# Fitting a minibinder to an AraC effector-binding domain

Our target is an AraC effector-binding domain-containing protein, or possibly just one domain of it.

Target sequence: MEPEIKSKSVFTVVGMKYRGKNENNEVPQFWDKFVPRMNEIKHAVGPAYGVMDNYDEKSGEFDYVAGLEVDSTADIPKGMVSMDVPERTYAVFTCTLPTLFEAFQHAYKTWLPQSGYKRAEGPEFEFYDENFNPEDENSKMYIYIPVVKT

The site combines helices bearing target Trp31, Phe34 and Phe101, strands bearing Tyr64, Glu124 and Glu126, and a loop around Pro134. We approach it with a minibinder of 72 residues and three helices.

Starting binder: MDPRERRLVTRLLASIALVLVLSGSVPLFDRIAAAFRRSIESLSDEVQELAERYFAALRPRVERTSRRRRRQ

Backbone model:
């Protein structure tokens, strides 16, 4: 599996933020809060993102944002946040929902170590384009991992 | 259990949860869970148990969406 190397300009996600370690299985409860409120995000321009950032190796805490890409941060719903995802170069891996874990393992354990790149600072995320059909297990989705040449 | 394995599995399960719940498709959920289980078979028993607890928590939420869509 070979990724495409792509530049992606800054974009903004509006949604709900989780910070923690998921030690008490809190992340499913977080989705229960977010899903009914997704339609409150009025300036959404795309499908959902799950964005991972700010992992603290010492504490084990990480940020996770479930949200939608927006073209304006006006009218952010109460209890939601905006997050700018910075301009970066990404290694972009194509996969499907059934193969997501294997693709992620390949990217970090196989491809990255021999690629001539290293993991850059910044968020990583999954991207579901307009053609993604959650009812079709063969729908393509994409993993974006920020990279920089070594 | 390797903390990096726990974090990776937790992160990936969190990432797909929205898609699965919004699909409202129990057959899709079952197929994705089966594929995920096969992907993690080589990891520790503790990681596999974590994934099972996560799927058990998610499945009723997928069912709820499925019932809501049939009523609409």
């Amino acid at each position: 599996m070979e990724p495409e190397i792509k530049s992606k300009s800054v974009f903004t996600v509006v949604g709900m933020k989780y910070r923690g370690k998921n030690e008490n299985n809190e992340v499913p409860q977080f989705w229960d809060k977010f899903v009914p409120r997704m339609n409150e995000i009025k300036h959404a321009v795309g499908p959902a993102y799950g964005v991972m950032d700010n992992y603290d190796e010492k504490s084990g805490e990480f940020d996770y944002v479930a949200g939608l890409e927006v073209d304006s941060t006006a009218d952010i719903p109460k209890g939601m946040v905006s997050m700018d995802v910075p301009e970066r170069t990404y290694a972009v891996f194509t996969c499907t929902l059934p193969t997501l874990f294997e693709a992620f393992q390949h990217a970090y354990k196989t491809w990255l170590p021999q690629s001539g790149y290293k993991r850059a600072e910044g968020p990583e995320f999954e991207f579901y384009d307009e053609n993604f059909n959650p009812e079709d297990e063969n729908s393509k989705m994409y993993i974006y991992i920020p990279v920089v040449k070594t | 259990m390797d903390p990096r394995e726990r974090r990776l599995v937790t992160r990936l399960l969190a990432s797909i949860a929205l898609v699965l719940v919004l699909s409202g498709s129990v057959p899709l959920f079952d197929r994705i869970a089966a594929a995920f289980r096969r992907s993690i078979e080589s990891l520790s028993d503790e990681v596999q148990e974590l994934a099972e607890r996560y799927f058990a928590a998610l499945r009723p939420r997928v069912e709820r969406t499925s019932r809501r869509r049939r009523r609409q």

Every structure and binding verdict here comes from computation, not experiment. Each trial changes the parent sequence, meaning the best binder so far, and is compared with it.

## Along the three binder helices

Trial 1, L18A, leaves predicted binding about the same. Binder Leu18, in helix 1, touches target Trp31 and Phe34, while alanine reaches only Trp31. Contacts shift elsewhere too, perhaps compensating, and we keep leucine.

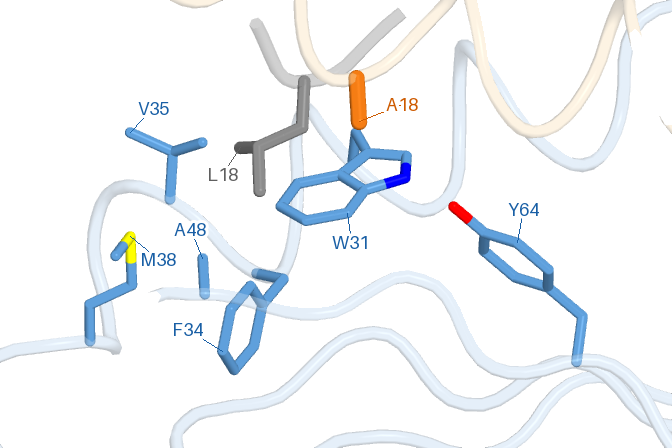
L18A near target Trp31 and Phe34, with the old side chain gray, the new one orange and target residues blue. Only one of the repeated predictions is pictured each time, with dashes for its possible hydrogen bonds; the text goes by what most predictions agree on, which may be fewer bonds.

Trial 2 combines L18S, I40A and Y54D and is predicted to bind more weakly. The original residues, one per helix, meet target Trp31 and Phe34, Phe101, and Pro28, respectively. The variant cannot be placed reliably, so lost hydrophobic surface is only a possible cause.

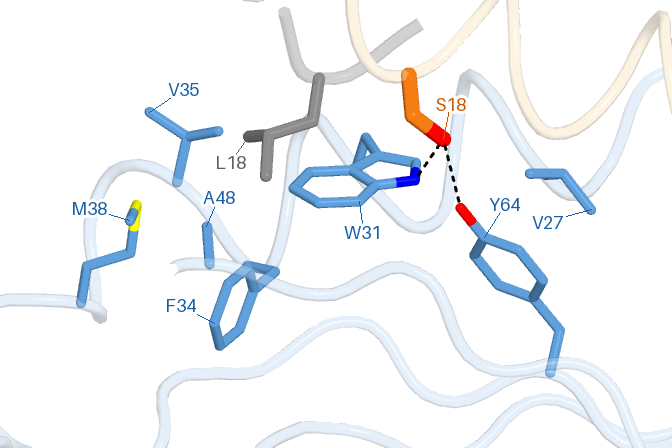
L18S near target Trp31, Phe34 and Met38.

In trial 3, A14P, S23L and Y54Q are predicted to impair binding. Binder Ala14 touches target Val27 and makes a backbone hydrogen bond to Tyr64. Proline could distort helix 1 here, but we have no dependable structure to check.

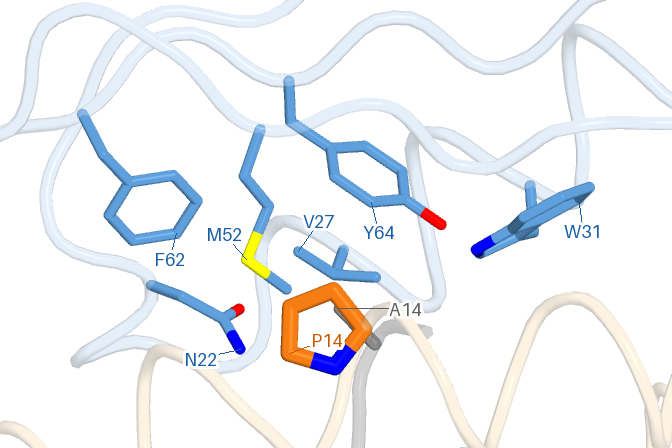
A14P near target Val27 and Tyr64.

Trial 4, with V19F, I32L and A57S, is far inferior by the score. Binder Val19 nestles among target Leu97, Tyr128, Phe132 and Pro134, and binder Ile32 shares Leu97. Phenylalanine might crowd this corner, though the new arrangement is uncertain and no change is isolated.

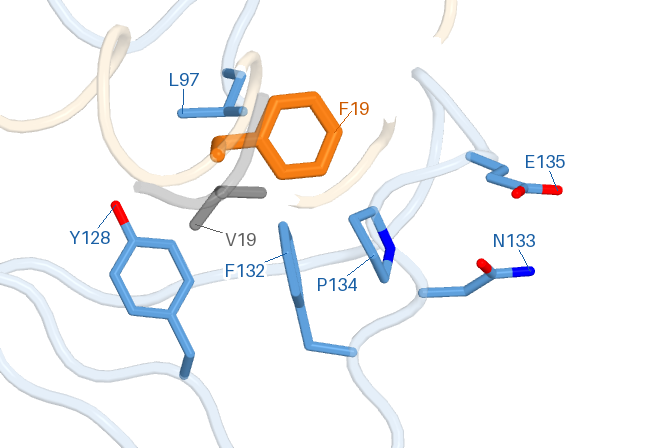
V19F among target Leu97, Tyr128, Phe132 and Pro134.

Trial 5 brings R7L, L22W and L28K, and predicted binding weakens. Binder Leu28, in helix 2, lies against target Glu135 and Glu137, so lysine looks complementary. Without a trustworthy model of this complex, contacts cannot explain the loss.

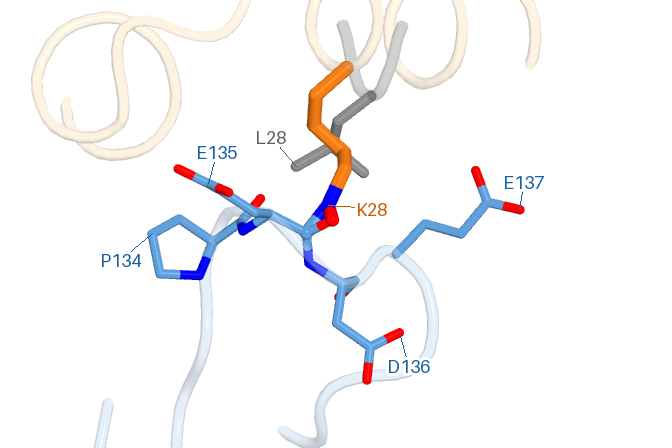
L28K beside target Glu135 and Glu137.

## The two ends of helix 1

Trial 6, with R4L, L22P and S23V, is predicted to bind more tightly and becomes the parent sequence. Binder Leu4 reaches target Tyr108 and Lys109, where arginine had no steady partner. Binder Pro22 meets target Val35, whereas leucine met Met38, and binder Val23 adds target Glu135 to the existing Pro134 contact. Extra nonpolar contact at both ends plausibly helps, but the credit is shared.

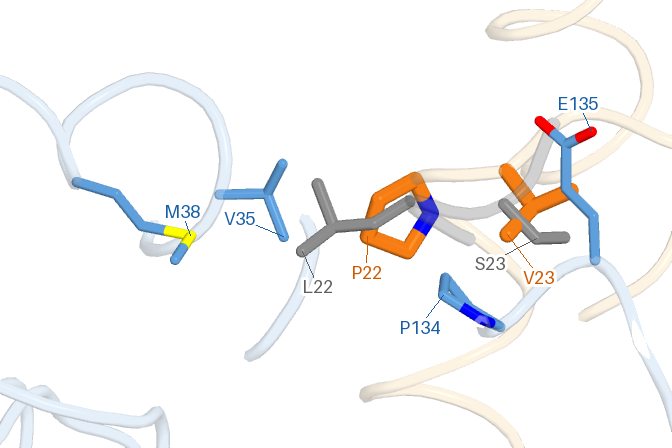
S23V and L22P with target Val35, Met38, Pro134 and Glu135.

In trial 7, V19A, V23A and L43T are predicted to impair binding severely. Binder Ala19 keeps only target Leu97, and binder Ala23 only target Pro134. The loop threonine still touches target Phe101, which makes the shortened valines the likelier culprits.

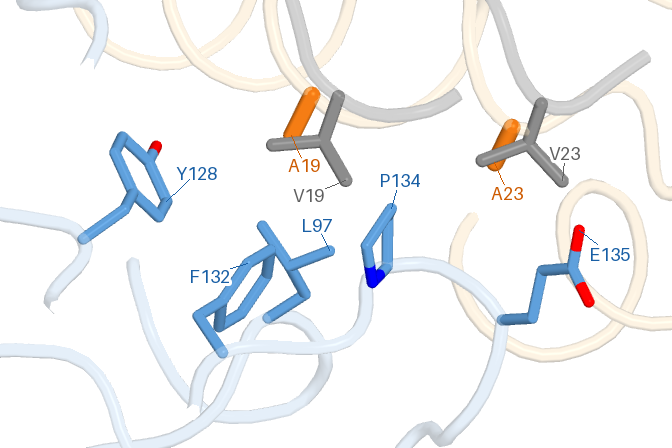
V19A and V23A with target Leu97, Tyr128, Pro134 and Glu135.

Trial 8, combining L8R, L18Y and V23S, is predicted to bind much more weakly. Binder Leu8 rests against target Phe101, Phe104 and Gln105, a largely aromatic patch. All three changes add polarity at nonpolar positions, which may be costly, although no reliable complex emerges.

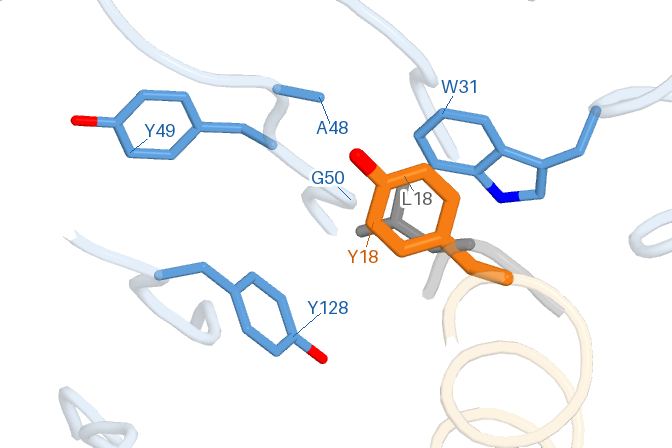
L18Y near target Trp31 and Tyr128.

Trial 9, with R7P, L8A and R61H, scores about level, so the parent sequence stays. Binder Pro7 loses arginine's salt bridge to target Glu124, but also its unfavorable proximity to Arg119. Binder Ala8 has no steady contact, and binder His61 replaces a salt bridge to target Asp32 with a hydrogen bond. These losses may be cheap, or offset.

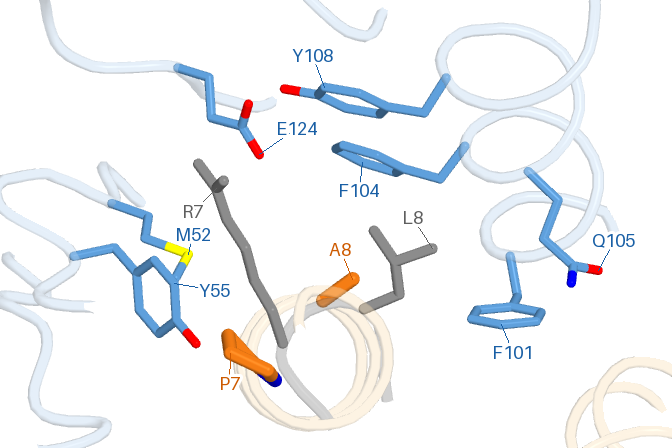
R7P and L8A with target Tyr55, Phe101, Phe104 and Glu124.

## Around target Val27 and Trp31

Trial 10, with A17L, Y54V and L58Y, is inferior by the score. Binder Leu17 adds target Val27, and binder Tyr58 keeps target Pro28. Binder Val54, however, loses tyrosine's hydrogen bond to target Asn22, which may outweigh the added contact.

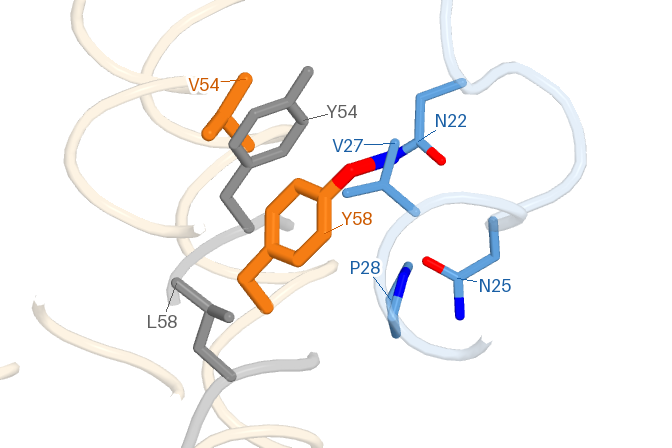
L58Y and Y54V near target Asn22 and Pro28.

Trial 11, A14L alone, is predicted to improve binding, and we carry it forward. In the parent sequence, alanine touches only target Tyr64; leucine also reaches Tyr18, Val27, Phe30 and Phe62. It apparently fills an aromatic pocket that a methyl group leaves mostly empty.

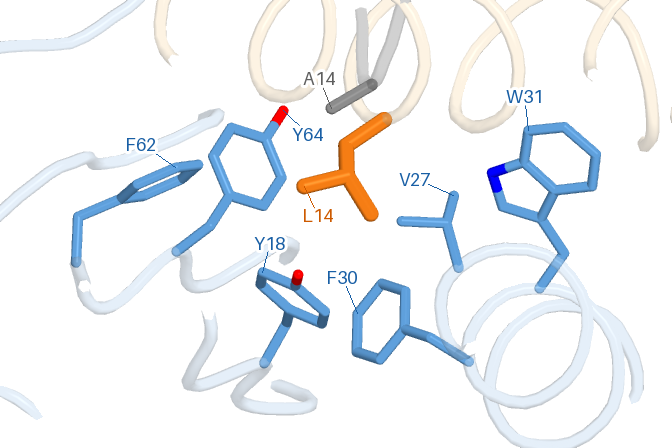
A14L among target Tyr18, Val27, Phe30, Phe62 and Tyr64.

With A17M, V19M and Y54K, trial 12 is predicted to bind far more weakly. Binder Met19 keeps valine's partners, while binder Met17 trades target Trp31 for Pro28. Binder Tyr54 hydrogen-bonds to target Asn22 and Asn25 and touches Val27, Pro28 and Trp31; lysine offers only a hydrogen bond to the Asn22 backbone. Losing the ring probably contributes.

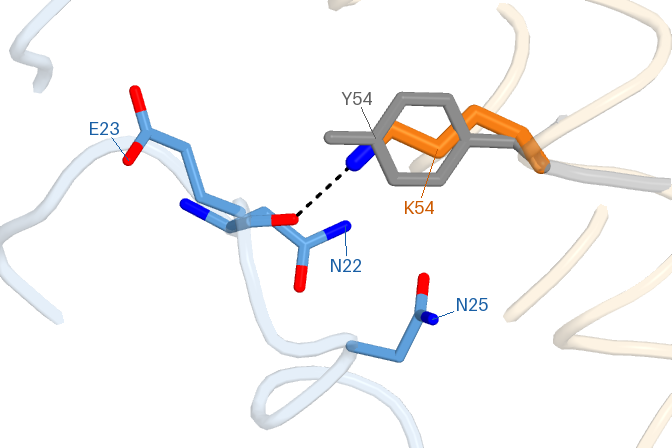
Y54K near target Asn22 and Asn25, with the old binder laid onto the new pose.

Trial 13 makes T10L, L14E and Y54D and is greatly inferior by the score. Binder Leu10 loses threonine's hydrogen bond to target Asn22, and binder Asp54 only grazes the target. Binder Glu14 gives up target Tyr18 and Phe30, and placing charge in that pocket is probably expensive.

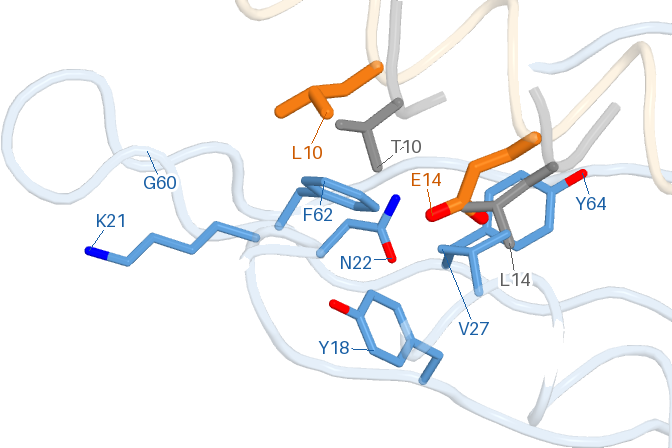
L14E and T10L with target Tyr18, Asn22, Phe62 and Tyr64.

## The edges of the site

In trial 14, V23A is predicted to impair binding sharply. Alanine keeps target Pro134 but loses Glu135, and nearby binder residues lose target Phe34 and Val35. Valine's branched side chain may seat this whole end of helix 1.

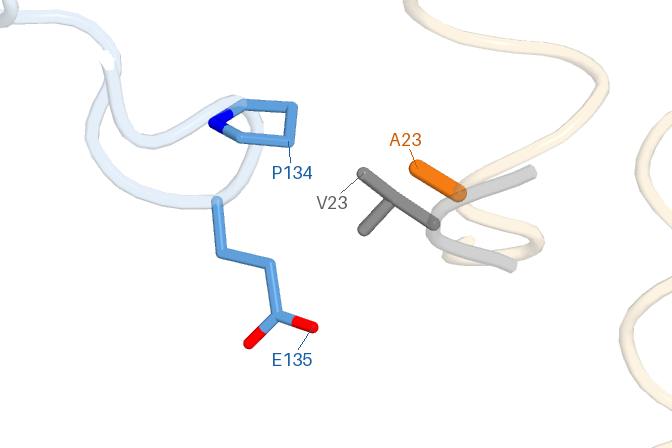
V23A beside target Pro134 and Glu135.

Trial 15, R7G, makes little difference to predicted binding and is not kept. Arginine lies against target Tyr55 and Phe62, whereas glycine just brushes Phe62. Binder Pro3 and Leu4 pick up target Tyr55, perhaps making up the difference.

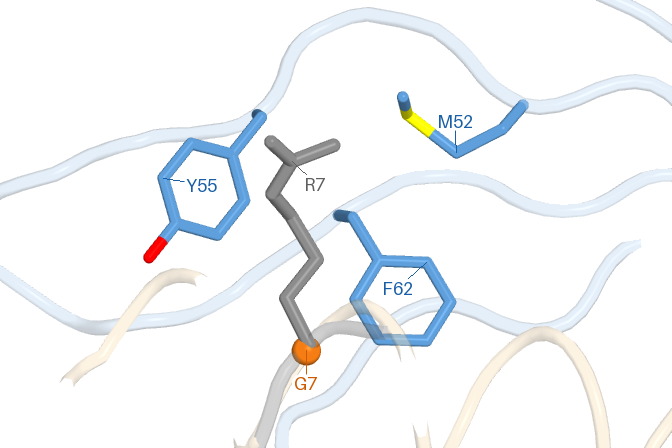
R7G near target Met52, Tyr55 and Phe62.

Trial 16, P22A, is predicted to bind much more weakly. Proline only skims target Val35 and Met38, and alanine skims Val35, so direct contacts hardly explain it. Binder Val19 and Leu20 also lose contacts, suggesting that proline shapes the local backbone.

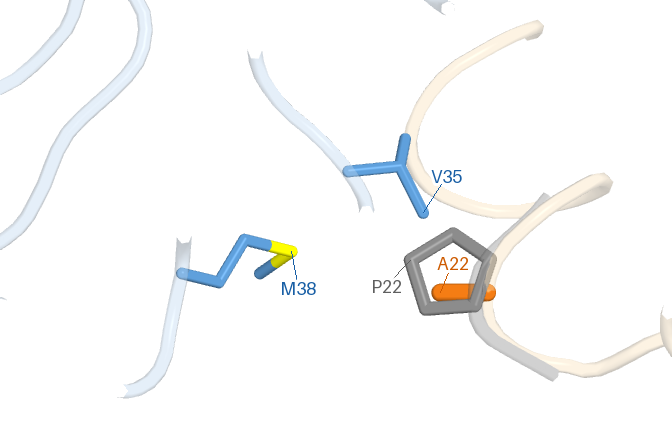
P22A beside target Val35 and Met38.

## The central face of helix 1

Trial 17, with T10E, A17G and L18F, is superior by the score and becomes the parent sequence. Binder Phe18 keeps leucine's partners, target Phe34 and Ala66, and adds Met38, Ala48 and Tyr128. Binder Glu10 loses the hydrogen bond to target Asn22, and binder Gly17 scarcely meets target Trp31. The larger ring is an attractive explanation, but it is not tested alone.

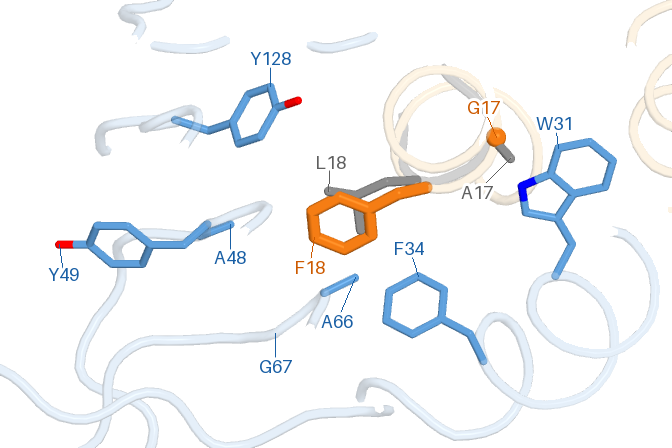
L18F and A17G with target Trp31, Phe34, Ala48, Ala66 and Tyr128.

In trial 18, L8I, L12I and L20Y are predicted to impair binding. Binder Ile8 loses target Gln105, binder Ile12 keeps leucine's partners, and binder Tyr20 adds target Pro134. Binder Ile16 and Ile32 both lose target Leu97, so tyrosine may be displacing its neighbors.

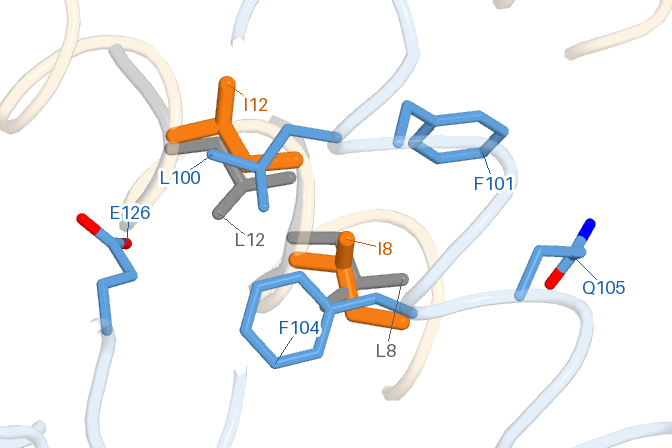
L12I and L8I with target Leu100, Phe101, Phe104 and Gln105.

Trial 19, pairing E5V with L12T, is predicted to bind more tightly, and both changes stay. Binder Val5, like the glutamate before it, makes only glancing contact. Binder Thr12 keeps target Leu100 and Phe101 but releases Phe104, while binder Leu8 trades target Gln105 for Tyr108. The contacts offer no clear reason for the gain.

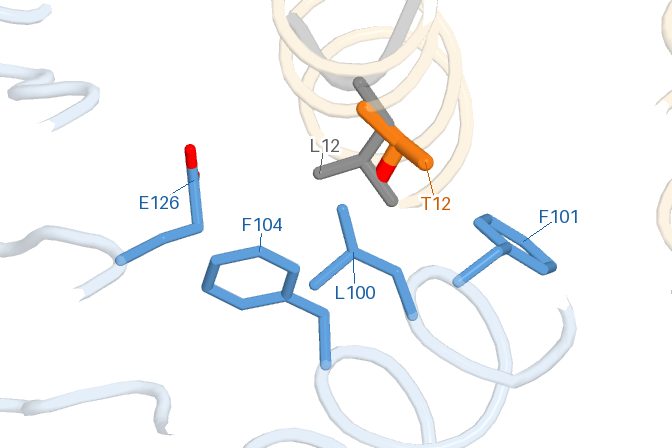
L12T near target Leu100, Phe101, Phe104 and Glu126.

## The whole interface

Trial 19 gives our best design, far superior to the start by the score, with a confidently predicted interface. It carries R4L, E5V, T10E, L12T, A14L, A17G, L18F, L22P and S23V.

Final binder: MDPLVRRLVERTLLSIGFVLVPVGSVPLFDRIAAAFRRSIESLSDEVQELAERYFAALRPRVERTSRRRRRQ

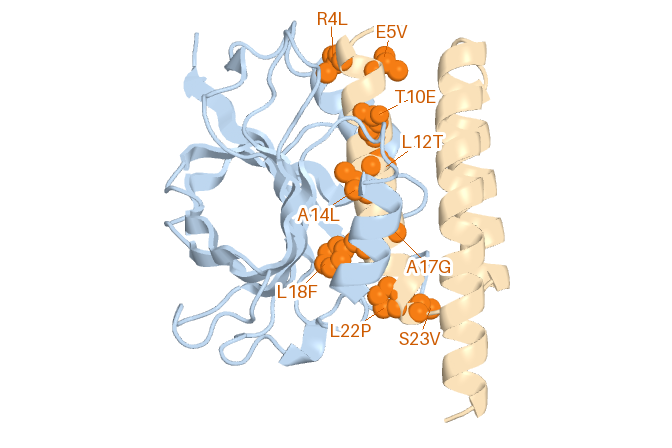
The final complex, with the target pale blue, the binder pale orange and side chains that differ from the start as orange spheres.

So what does this target want? The predictions favor a largely hydrophobic face on binder helix 1. Single changes give the firmest evidence: leucine at 14 for the aromatic pocket, proline at 22, and valine at 23 against target Pro134 and Glu135. Combined changes more tentatively support leucine at 4, phenylalanine at 18, valine at 19 and, on helix 3, tyrosine at 54.

In the final model, binder Arg11 pairs with target Glu124 and Glu126, binder Ser15 hydrogen-bonds to target Tyr64 and Glu126, and nonpolar helix 2 residues cover target Leu97, Pro98 and Phe101. Neither polar residue is varied in these trials, while binder position 7 appears tolerant.

The predictions argue against alanine at binder position 22 or 23 and, less certainly, against charge or proline at 14, hydroxyl groups at 18, resizing Val19 or replacing Tyr54.